Editing a nanobody against a Luteibacter anthropi protein

A tryptophan, the bulkiest of the amino acids, sits in a strand of this target, a DUF2188 domain-containing protein from Luteibacter anthropi (the sequence may be just one domain). The binder is a 113-residue nanobody. Nothing here was measured: every structure and every effect on binding is a model's prediction.

Target sequence: MSPIFIFYPEINGRSWRVLVSGGKKTEFAKEGQAVAFAMSSAETLKRRGRAVKVFKESLAGHWVQLPIPVSSTQLPLGG

Starting nanobody: DVQLVESGGGLVQPGGSLRLSCAASESIASVPLLAWYRQGPGEQRELVAVIFSGDETWYADSVKGRFTISRDNAKNMVYLLMSNLRPEDTAVYYCNRRSRGPWGQGTQVTVSS

Modelled complex:
Amino acid sequence: MSPIFIFYPEINGRSWRVLVSGGKKTEFAKEGQAVAFAMSSAETLKRRGRAVKVFKESLAGHWVQLPIPVSSTQLPLGG
Amino acid sequence: DVQLVESGGGLVQPGGSLRLSCAASESIASVPLLAWYRQGPGEQRELVAVIFSGDETWYADSVKGRFTISRDNAKNMVYLLMSNLRPEDTAVYYCNRRSRGPWGQGTQVTVSS
């Protein structure tokens, strides 16, 4: 399973960070950008036959699994 | 909230092994994700290894193949078995169910070349 992690900004930071399995962290100014990048990365991994889960850090600091839109032979909806 | 206390750190030579322990104050059987983090001198804290409630695991590329995370729900323990240690593994290691604080005191691992 290939997890993708979305980190809530540090106390003194403003950047949302996304860690894709096997990749480096990528920074974003806004939550929506980080989530969109994570979902696009998840779709790419799914097309390569990987089982993928997306986890996002909540404001309270807990990891929450985000649902990934059901994939078909077409591109993901939204974003 | 679950209190987590790290132990088992120490001074070790390159190529050596250590097992870190993380003792939980309450049951960890239903916790969806438990992780080890580390922070080296002058560095940001990084995620090292994760164990999920179904016992599936994940490792950062820098430690994959050398570190093994495990848990014992009956003893409320999480472990990190570190093998083939390198100087760059030198850090304070933290166990947490969260990616942010509060953090425990951690346990120092020093790999001296």

That tryptophan is the target's Trp63. Numbering runs sequentially along each chain, rather than by an antibody scheme. Every edit is in the nanobody, and the residues it touches are the target's. Each mutant is compared with the parent sequence, the best design so far, and replaces it only if predicted to bind better.

What happens with p.Val50Leu and p.Arg100Asn? In CDR2, Val50 only grazes the target's Phe5. In CDR3, Arg100 rests against Tyr8, forms a salt bridge with Glu57 and hydrogen-bonds to the Leu59 backbone.

Result: The mutant is predicted to bind worse. No reliable binding pose emerges, so any explanation is tentative: asparagine may be too short to replace arginine's contacts, or leucine may crowd Phe5.

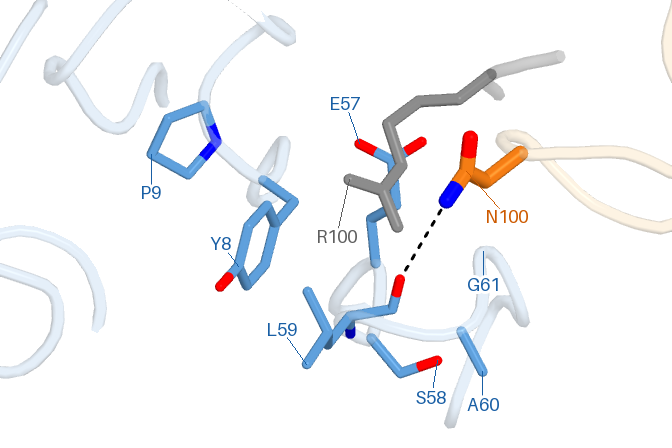
The p.Arg100Asn edit near Tyr8, Glu57 and Leu59, with the old side chain gray, the new one orange and target residues blue. Each close-up shows one of several predicted models, with close polar atoms joined by dashes; the text follows the consensus of the predictions, so the two can differ.

How does the pair p.Arg98Ser and p.Arg100Met fare? Arg98, also in CDR3, lies against the target's Gly61 and His62, while Arg100 pairs with Glu57.

Result: Predicted binding is about the same, and the parent sequence stays. Ser98 hydrogen-bonds to the Gly61 backbone, and Met100 lies against Tyr8 and Glu57, with a backbone hydrogen bond to the latter. The salt bridge therefore seems replaceable.

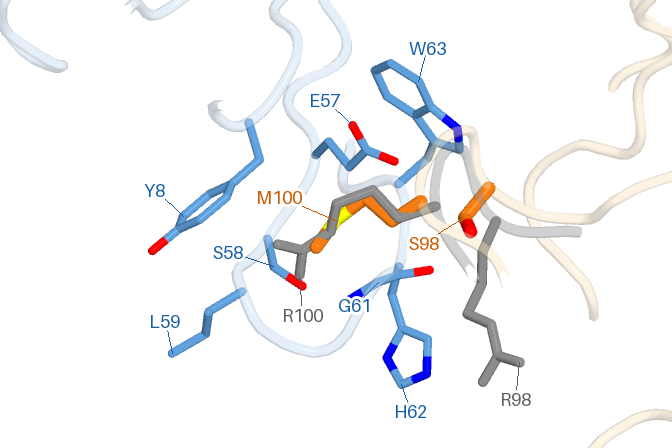
The p.Arg98Ser and p.Arg100Met edits with the target's Tyr8, Glu57, Gly61 and His62.

What follows from p.Leu33Ser and p.Phe52Met? Leu33 in CDR1 leans on the target's Trp63, and Phe52 in CDR2 meets Met1 and Phe55.

Result: These edits are expected to hurt, and the model cannot place the mutant with confidence. Serine gives up nonpolar surface and methionine replaces a rigid ring with a flexible chain, so either could loosen the packing.

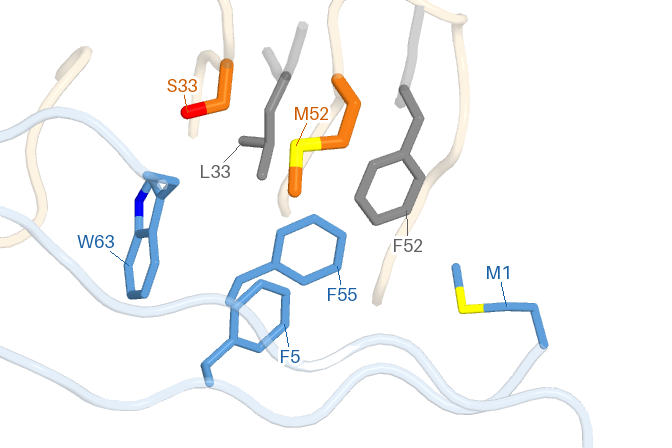
The p.Leu33Ser and p.Phe52Met edits beside the target's Met1, Phe55 and Trp63.

What about p.Arg98Ser with p.Ser99Thr? Arg98 contacts the target's Gly61 and His62. Ser99 touches Phe7, Glu57 and Trp63 and hydrogen-bonds to Glu57 and Gly61.

Result: The pair is computed to be favorable, and both edits enter the parent sequence. Ser98 hydrogen-bonds to the Gly61 backbone. Thr99 sits against Phe7 and hydrogen-bonds to Glu57 through both side chain and backbone, while Arg100 loses its salt bridge. Threonine offers a hydroxyl and a methyl, which may suit a spot between an acid and an aromatic ring, though neither edit is tested alone.

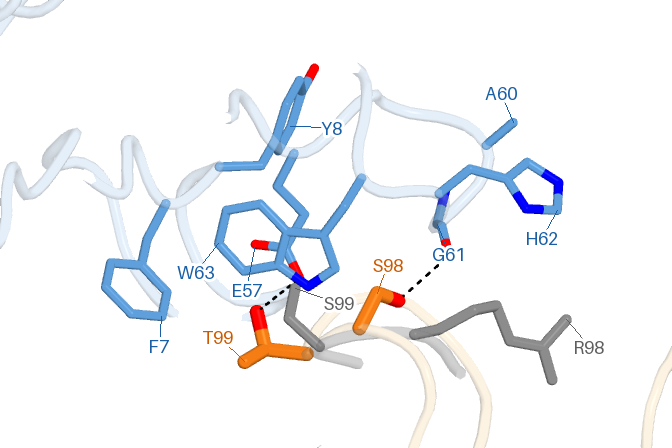
The p.Arg98Ser and p.Ser99Thr edits with the target's Phe7, Glu57 and Gly61.

What do p.Phe52Leu and p.Arg100Trp do? Phe52 now contacts the target's Met1, Pro3, Phe5 and Phe55. Arg100 touches Tyr8, Glu57 and Gly61 and hydrogen-bonds to the Pro9 backbone.

Result: This mutant is predicted to bind far worse, with no dependable pose. Leucine may fill the nonpolar patch less well than phenylalanine, or tryptophan's rigid bulk may not fit beside Tyr8.

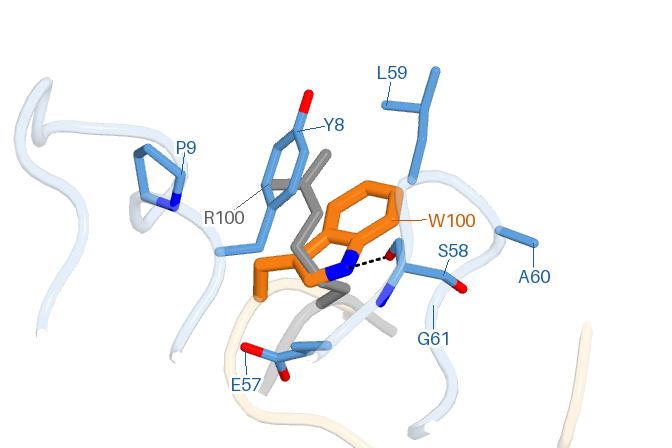
The p.Arg100Trp edit near the target's Tyr8, Pro9 and Glu57.

Do p.Glu56Asp and p.Arg100Thr change the picture? Glu56 in CDR2 touches the target's Met1 and hydrogen-bonds to its backbone. Arg100 stretches across Tyr8, Glu57 and Gly61.

Result: The computed effect is roughly neutral, so neither edit is kept. The shorter Asp56 still touches Met1 but loses the hydrogen bond. Thr100 stays against Tyr8 and Glu57 and hydrogen-bonds to the Ser58 backbone. A loss and a gain may cancel, or both may be minor.

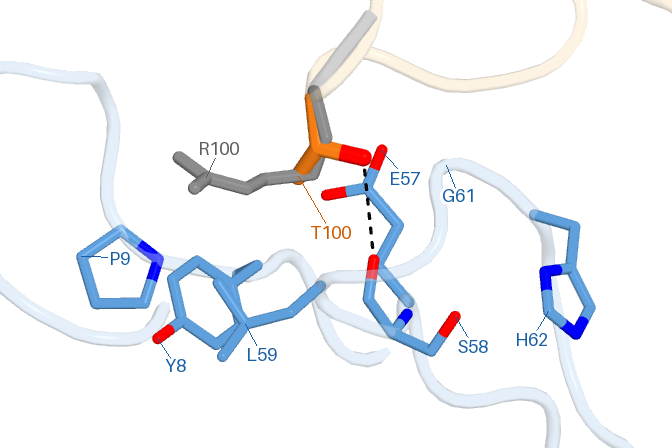
The p.Arg100Thr edit with the target's Tyr8, Glu57 and Ser58.

How do p.Leu33Ile and p.Trp58His compare? Leu33 touches the target's Phe5 and Trp63, and Trp58 in CDR2 covers Pro3, Phe5 and Leu19.

Result: Together they are expected to help, and both are carried forward. Ile33 nestles against Phe55 and Trp63. His58 contacts Pro3 and Ser21 and hydrogen-bonds to the Gly22 backbone, while the nanobody's Leu47 gains contact with Leu19. Isoleucine may fit the aromatic rings better, or the smaller, more polar histidine may suit the neighboring loop.

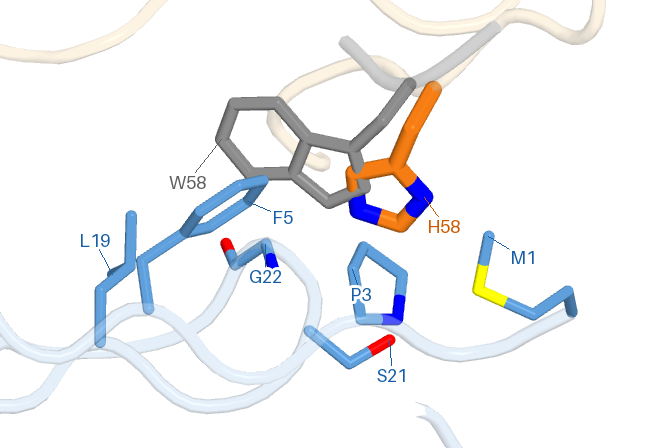
The p.Trp58His edit among the target's Pro3, Leu19, Ser21 and Gly22.

What comes of p.Pro32Asn with p.Arg100Thr? Pro32 in CDR1 has no consistent contact with the target. Arg100 touches Tyr8, Glu57, Leu59 and Gly61, hydrogen-bonding to the backbones of Pro9 and Leu59.

Result: The mutant is predicted to bind better and becomes the parent sequence. Asn32 hydrogen-bonds to the Trp63 backbone, and Thr100 to the backbones of Ser58 and Gly61. The nanobody's Ser98 gains a bond to the His62 backbone, while His58 loses its bond to Gly22. Unlike proline, asparagine can donate hydrogen bonds, which may explain the gain, but its share cannot be separated from threonine's.

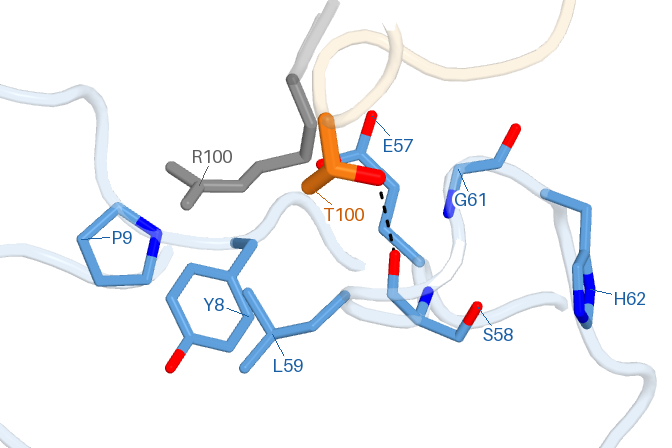
The p.Arg100Thr edit beside the target's Glu57, Ser58 and Gly61.

What is the effect of p.Phe52Tyr and p.Glu56Lys? Phe52 sits among the target's Met1, Pro3 and Phe55, and Glu56 hydrogen-bonds to the Met1 backbone.

Result: The pair is computed to be strongly unfavorable, and no trustworthy pose is found. Tyrosine may push a hydroxyl into a nonpolar patch, and lysine's positive charge may be unwelcome near the target's amino terminus.

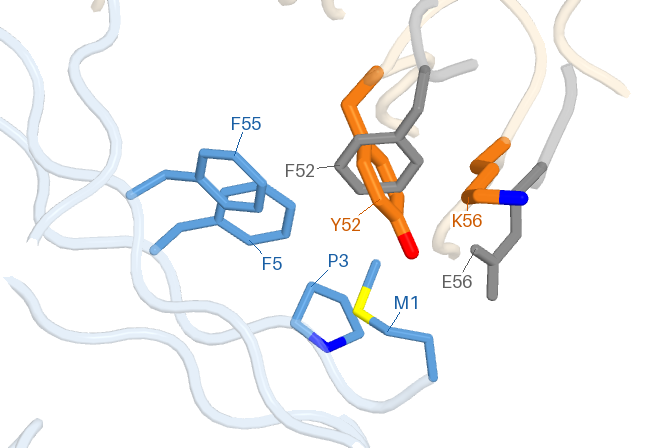
The p.Phe52Tyr and p.Glu56Lys edits near the target's Met1, Pro3 and Phe55.

How about p.Ile33Val and p.Ser98Arg? Ile33 contacts the target's Phe55 and Trp63. Ser98 touches Glu57, His62 and Trp63 and hydrogen-bonds to the backbones of Gly61 and His62.

Result: Predicted binding is far worse, and the pose is uncertain. Valine may fall short of the aromatic rings. Arginine occupies position 98 in the starting design, but it may no longer suit the edited interface.

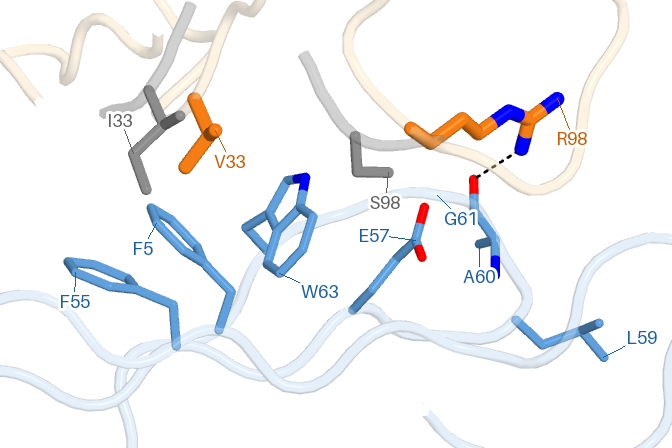
The p.Ile33Val and p.Ser98Arg edits with the target's Phe55, Gly61 and Trp63.

What happens when p.Ile33Asp joins p.Ser98Asn? Ile33 supplies nonpolar contact with the target's Phe55 and Trp63, and Ser98 bonds to the backbone at Gly61 and His62.

Result: The edits are expected to hurt badly, leaving no convincing pose. Burying a charge against aromatic rings is usually costly, and asparagine may not reproduce serine's hydrogen-bond geometry.

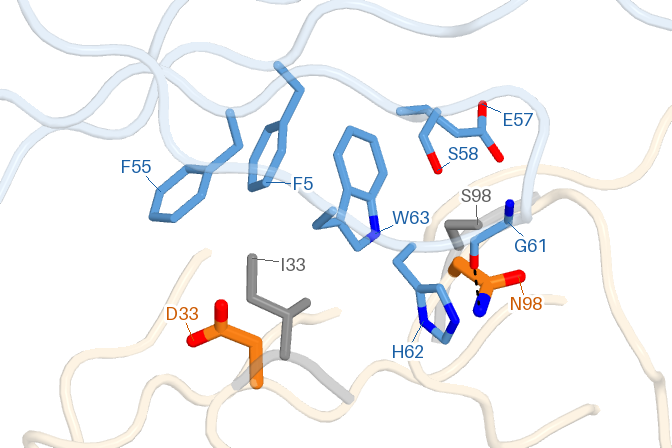
The p.Ile33Asp and p.Ser98Asn edits near the target's Phe55, His62 and Trp63.

Where do p.Phe52Leu and p.Thr100Asp lead? Phe52 meets the target's Met1, Pro3 and Phe55. Thr100 touches Tyr8, Glu57 and Ser58 and hydrogen-bonds to the Ser58 and Gly61 backbones.

Result: The mutant is predicted to bind much worse and cannot be placed reliably. Aspartate may be repelled by Glu57, and the loss of the ring at position 52 is again a suspect.

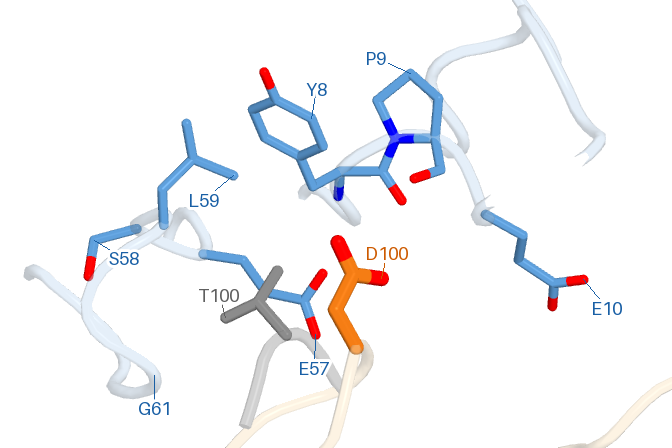
The p.Thr100Asp edit near the target's Glu57 and Ser58, with the mutant laid onto the earlier design's pose.

What do p.Ile33Trp and p.Thr100Ile bring? Ile33 lies against the target's Phe55 and Trp63, while Thr100 bonds to the Ser58 and Gly61 backbones.

Result: The combination is computed to be highly unfavorable. Trp33 touches Phe5, Phe7 and Trp63 but not Phe55, and Ile100 touches Tyr8 and Leu59 without threonine's hydrogen bonds. The nanobody's Glu56 leaves Met1 for a salt bridge with Lys53, suggesting that the interface shifts, perhaps to accommodate the larger ring.

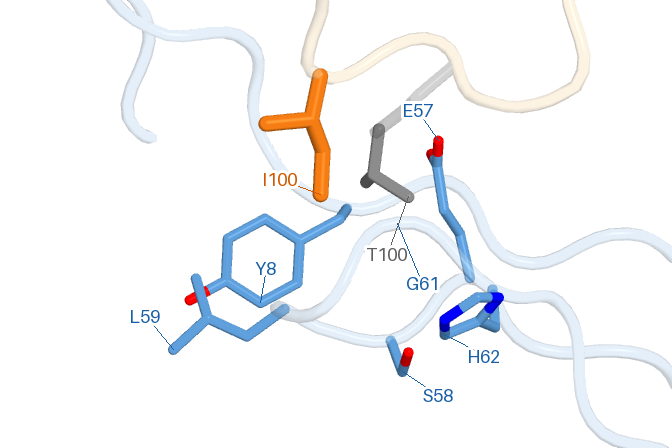
The p.Thr100Ile edit with the target's Tyr8, Ser58 and Leu59.

How do p.Thr99Gly and p.Thr100Leu perform? Thr99 contacts the target's Phe7 and hydrogen-bonds to Glu57, and Thr100 bonds to the Ser58 and Gly61 backbones.

Result: A large loss in binding is predicted. Gly99 keeps only a backbone hydrogen bond to Glu57. Leu100 rests on Tyr8, Glu57 and Leu59, with its own backbone bond to Glu57. Losing both hydroxyls and the packing on Phe7 is a plausible cause, and glycine may also loosen the loop.

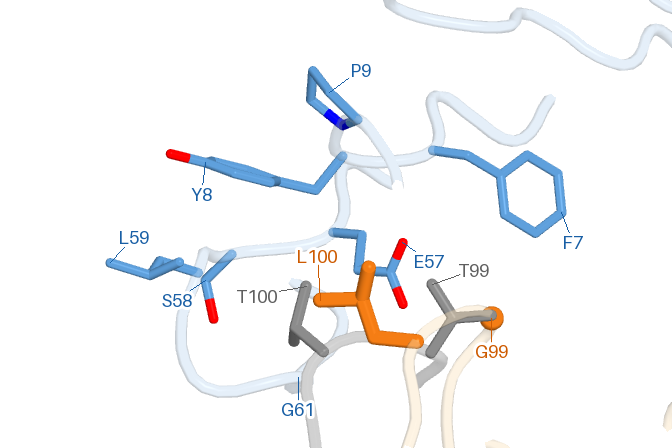
The p.Thr99Gly and p.Thr100Leu edits with the target's Phe7, Tyr8 and Glu57.

What follows from p.Ile33Asn and p.Val50Phe? Ile33 touches the target's Phe55 and Trp63, and Val50 rests on Phe5.

Result: These edits are expected to hurt considerably. Asn33 retains Trp63 but loses Phe55, while Phe50 spans Phe5 and Trp63. The nanobody's Asn32 loses its hydrogen bond, and Leu47 parts from Phe7 and Leu19. The new ring may wedge the surfaces apart, or asparagine may be too polar here.

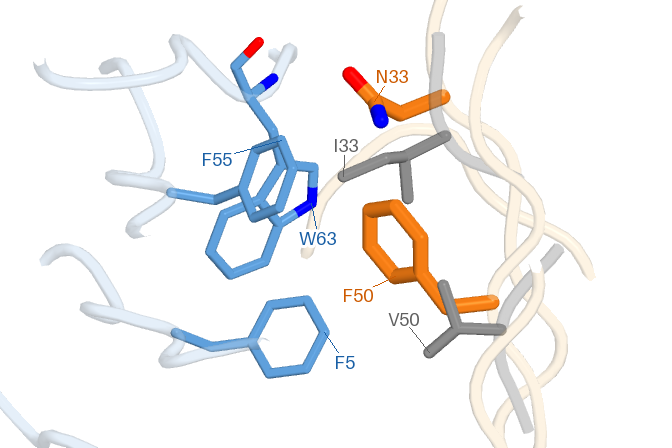
The p.Ile33Asn and p.Val50Phe edits beside the target's Phe5, Phe55 and Trp63.

What about p.Thr99Tyr and p.Thr100His? Thr99 sits between the target's Phe7 and Glu57, and Thr100 against Tyr8, Glu57 and Ser58.

Result: The mutant is predicted to bind far worse. Yet Tyr99 hydrogen-bonds to Glu10 and Lys25, and His100 to Glu57 and the backbones of Ile11 and Leu59. The nanobody's Leu47 does lose Phe7, but the contacts do not readily explain so large a drop.

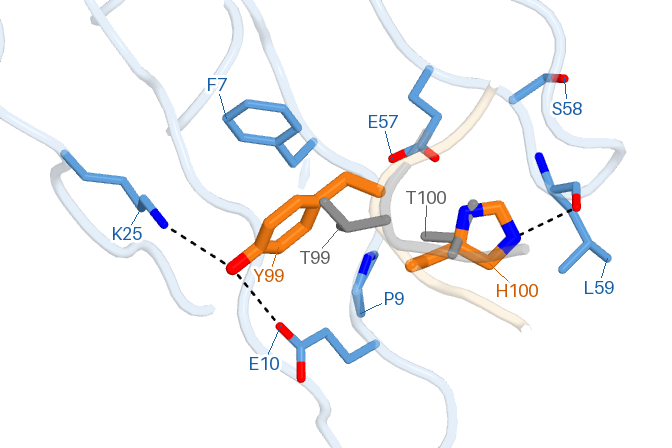
The p.Thr99Tyr and p.Thr100His edits near the target's Glu10, Lys25 and Glu57, with the old binder laid onto the new pose.

How does p.Glu56Val with p.Ser98His fare? Glu56 hydrogen-bonds to the backbone of the target's Met1, and Ser98 to those of Gly61 and His62.

Result: The pair is computed to be very unfavorable, with no credible pose. Valine's side chain cannot hydrogen-bond, and histidine's ring may fit poorly where serine approaches the target's backbone.

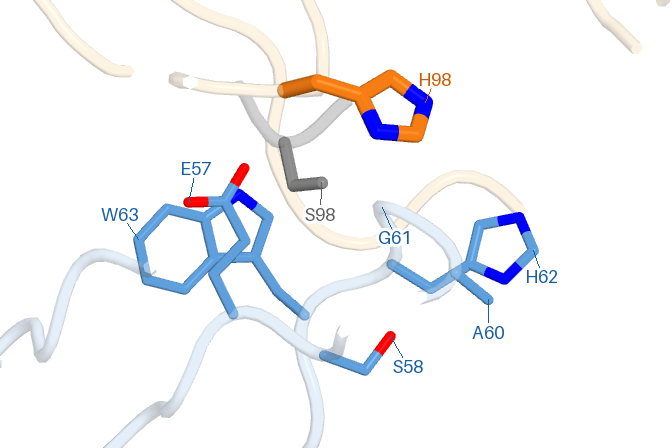
The p.Ser98His edit near the target's Gly61, His62 and Trp63.

What is the effect of p.Arg97Gly and p.Ser98Arg? Arg97 in CDR3 makes a backbone hydrogen bond with the target's Trp63, and Ser98 touches Glu57, His62 and Trp63.

Result: Predicted binding falls sharply. Gly97 preserves the backbone bond. Arg98 touches Gly61 and hydrogen-bonds to the Ala60 backbone, giving up serine's contacts, and the nanobody's Thr100 loses its bond to Ser58. Arginine may displace the loop, or glycine may make it too flexible.

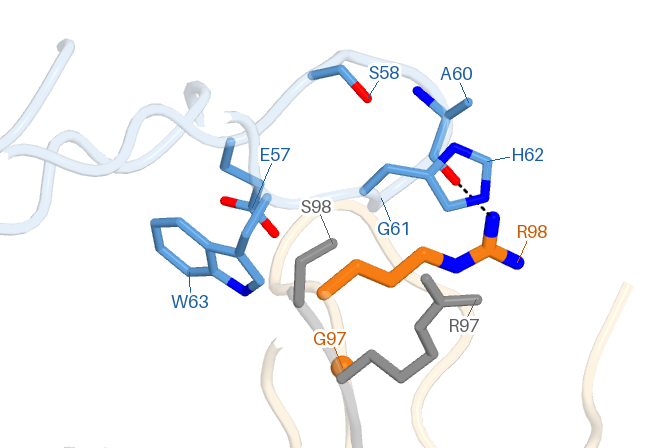
The p.Arg97Gly and p.Ser98Arg edits with the target's Ala60, Gly61 and Trp63.

What do p.Glu56Ile and p.Ser98Ile do? Glu56 bonds to the backbone of the target's Met1, and Ser98 to the backbone at Gly61 and His62.

Result: They are expected to hurt severely, and the model settles on no reliable pose. Both put a branched hydrocarbon where a polar side chain meets the target's backbone, probably leaving hydrogen-bonding groups unsatisfied.

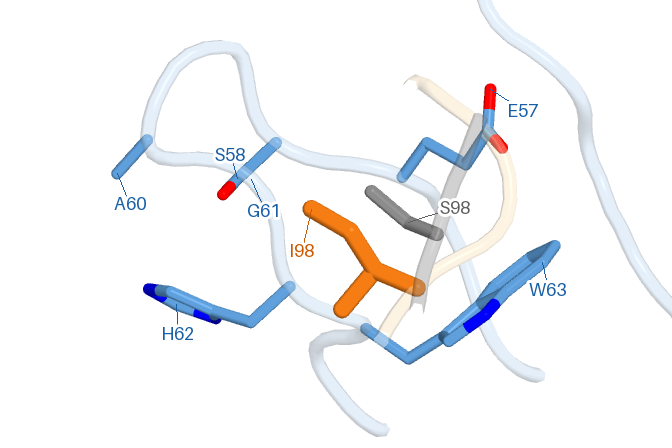
The p.Ser98Ile edit near the target's Gly61 and His62, with the mutant laid onto the earlier design's pose.

The best design overall carries p.Pro32Asn, p.Leu33Ile, p.Trp58His, p.Arg98Ser, p.Ser99Thr and p.Arg100Thr. It is predicted to bind far better than the starting nanobody, and its interface is modelled with confidence.

Final nanobody: DVQLVESGGGLVQPGGSLRLSCAASESIASVNILAWYRQGPGEQRELVAVIFSGDETHYADSVKGRFTISRDNAKNMVYLLMSNLRPEDTAVYYCNRSTTGPWGQGTQVTVSS

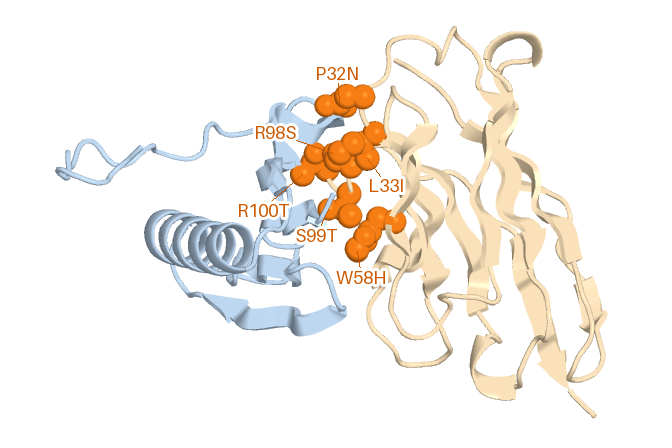
The whole final complex, with the target pale blue, the binder pale orange and side chains that differ from the start as orange spheres.

What does this target want from a binder? Because the edits come in pairs, preferences at single positions are inferences. Against the target's Phe5, Phe7, Phe55 and Trp63, the predictions favor well-fitted nonpolar side chains: the nanobody's Ile33, Leu47, Val50 and Phe52. Along the target's stretch from Glu57 to Trp63, they favor small hydrogen-bonding residues, namely Ser98, Thr99 and Thr100 in CDR3, with Asn32 bonding to the Trp63 backbone. At the other edge, they favor an acid at binder position 56 beside the target's Met1, and histidine at 58 beside its Pro3 and Ser21.

The predictions argue against polar, smaller or much larger residues at binder position 33, added bulk at 50, replacing Phe52, and positive or nonpolar residues at 56. They also disfavor enlarging Ser98 and trading the two threonines for rings, glycine, branched hydrocarbons or, at 100, an acid. New salt bridges or hydrogen bonds are not enough to improve predicted binding when the existing fit is disturbed.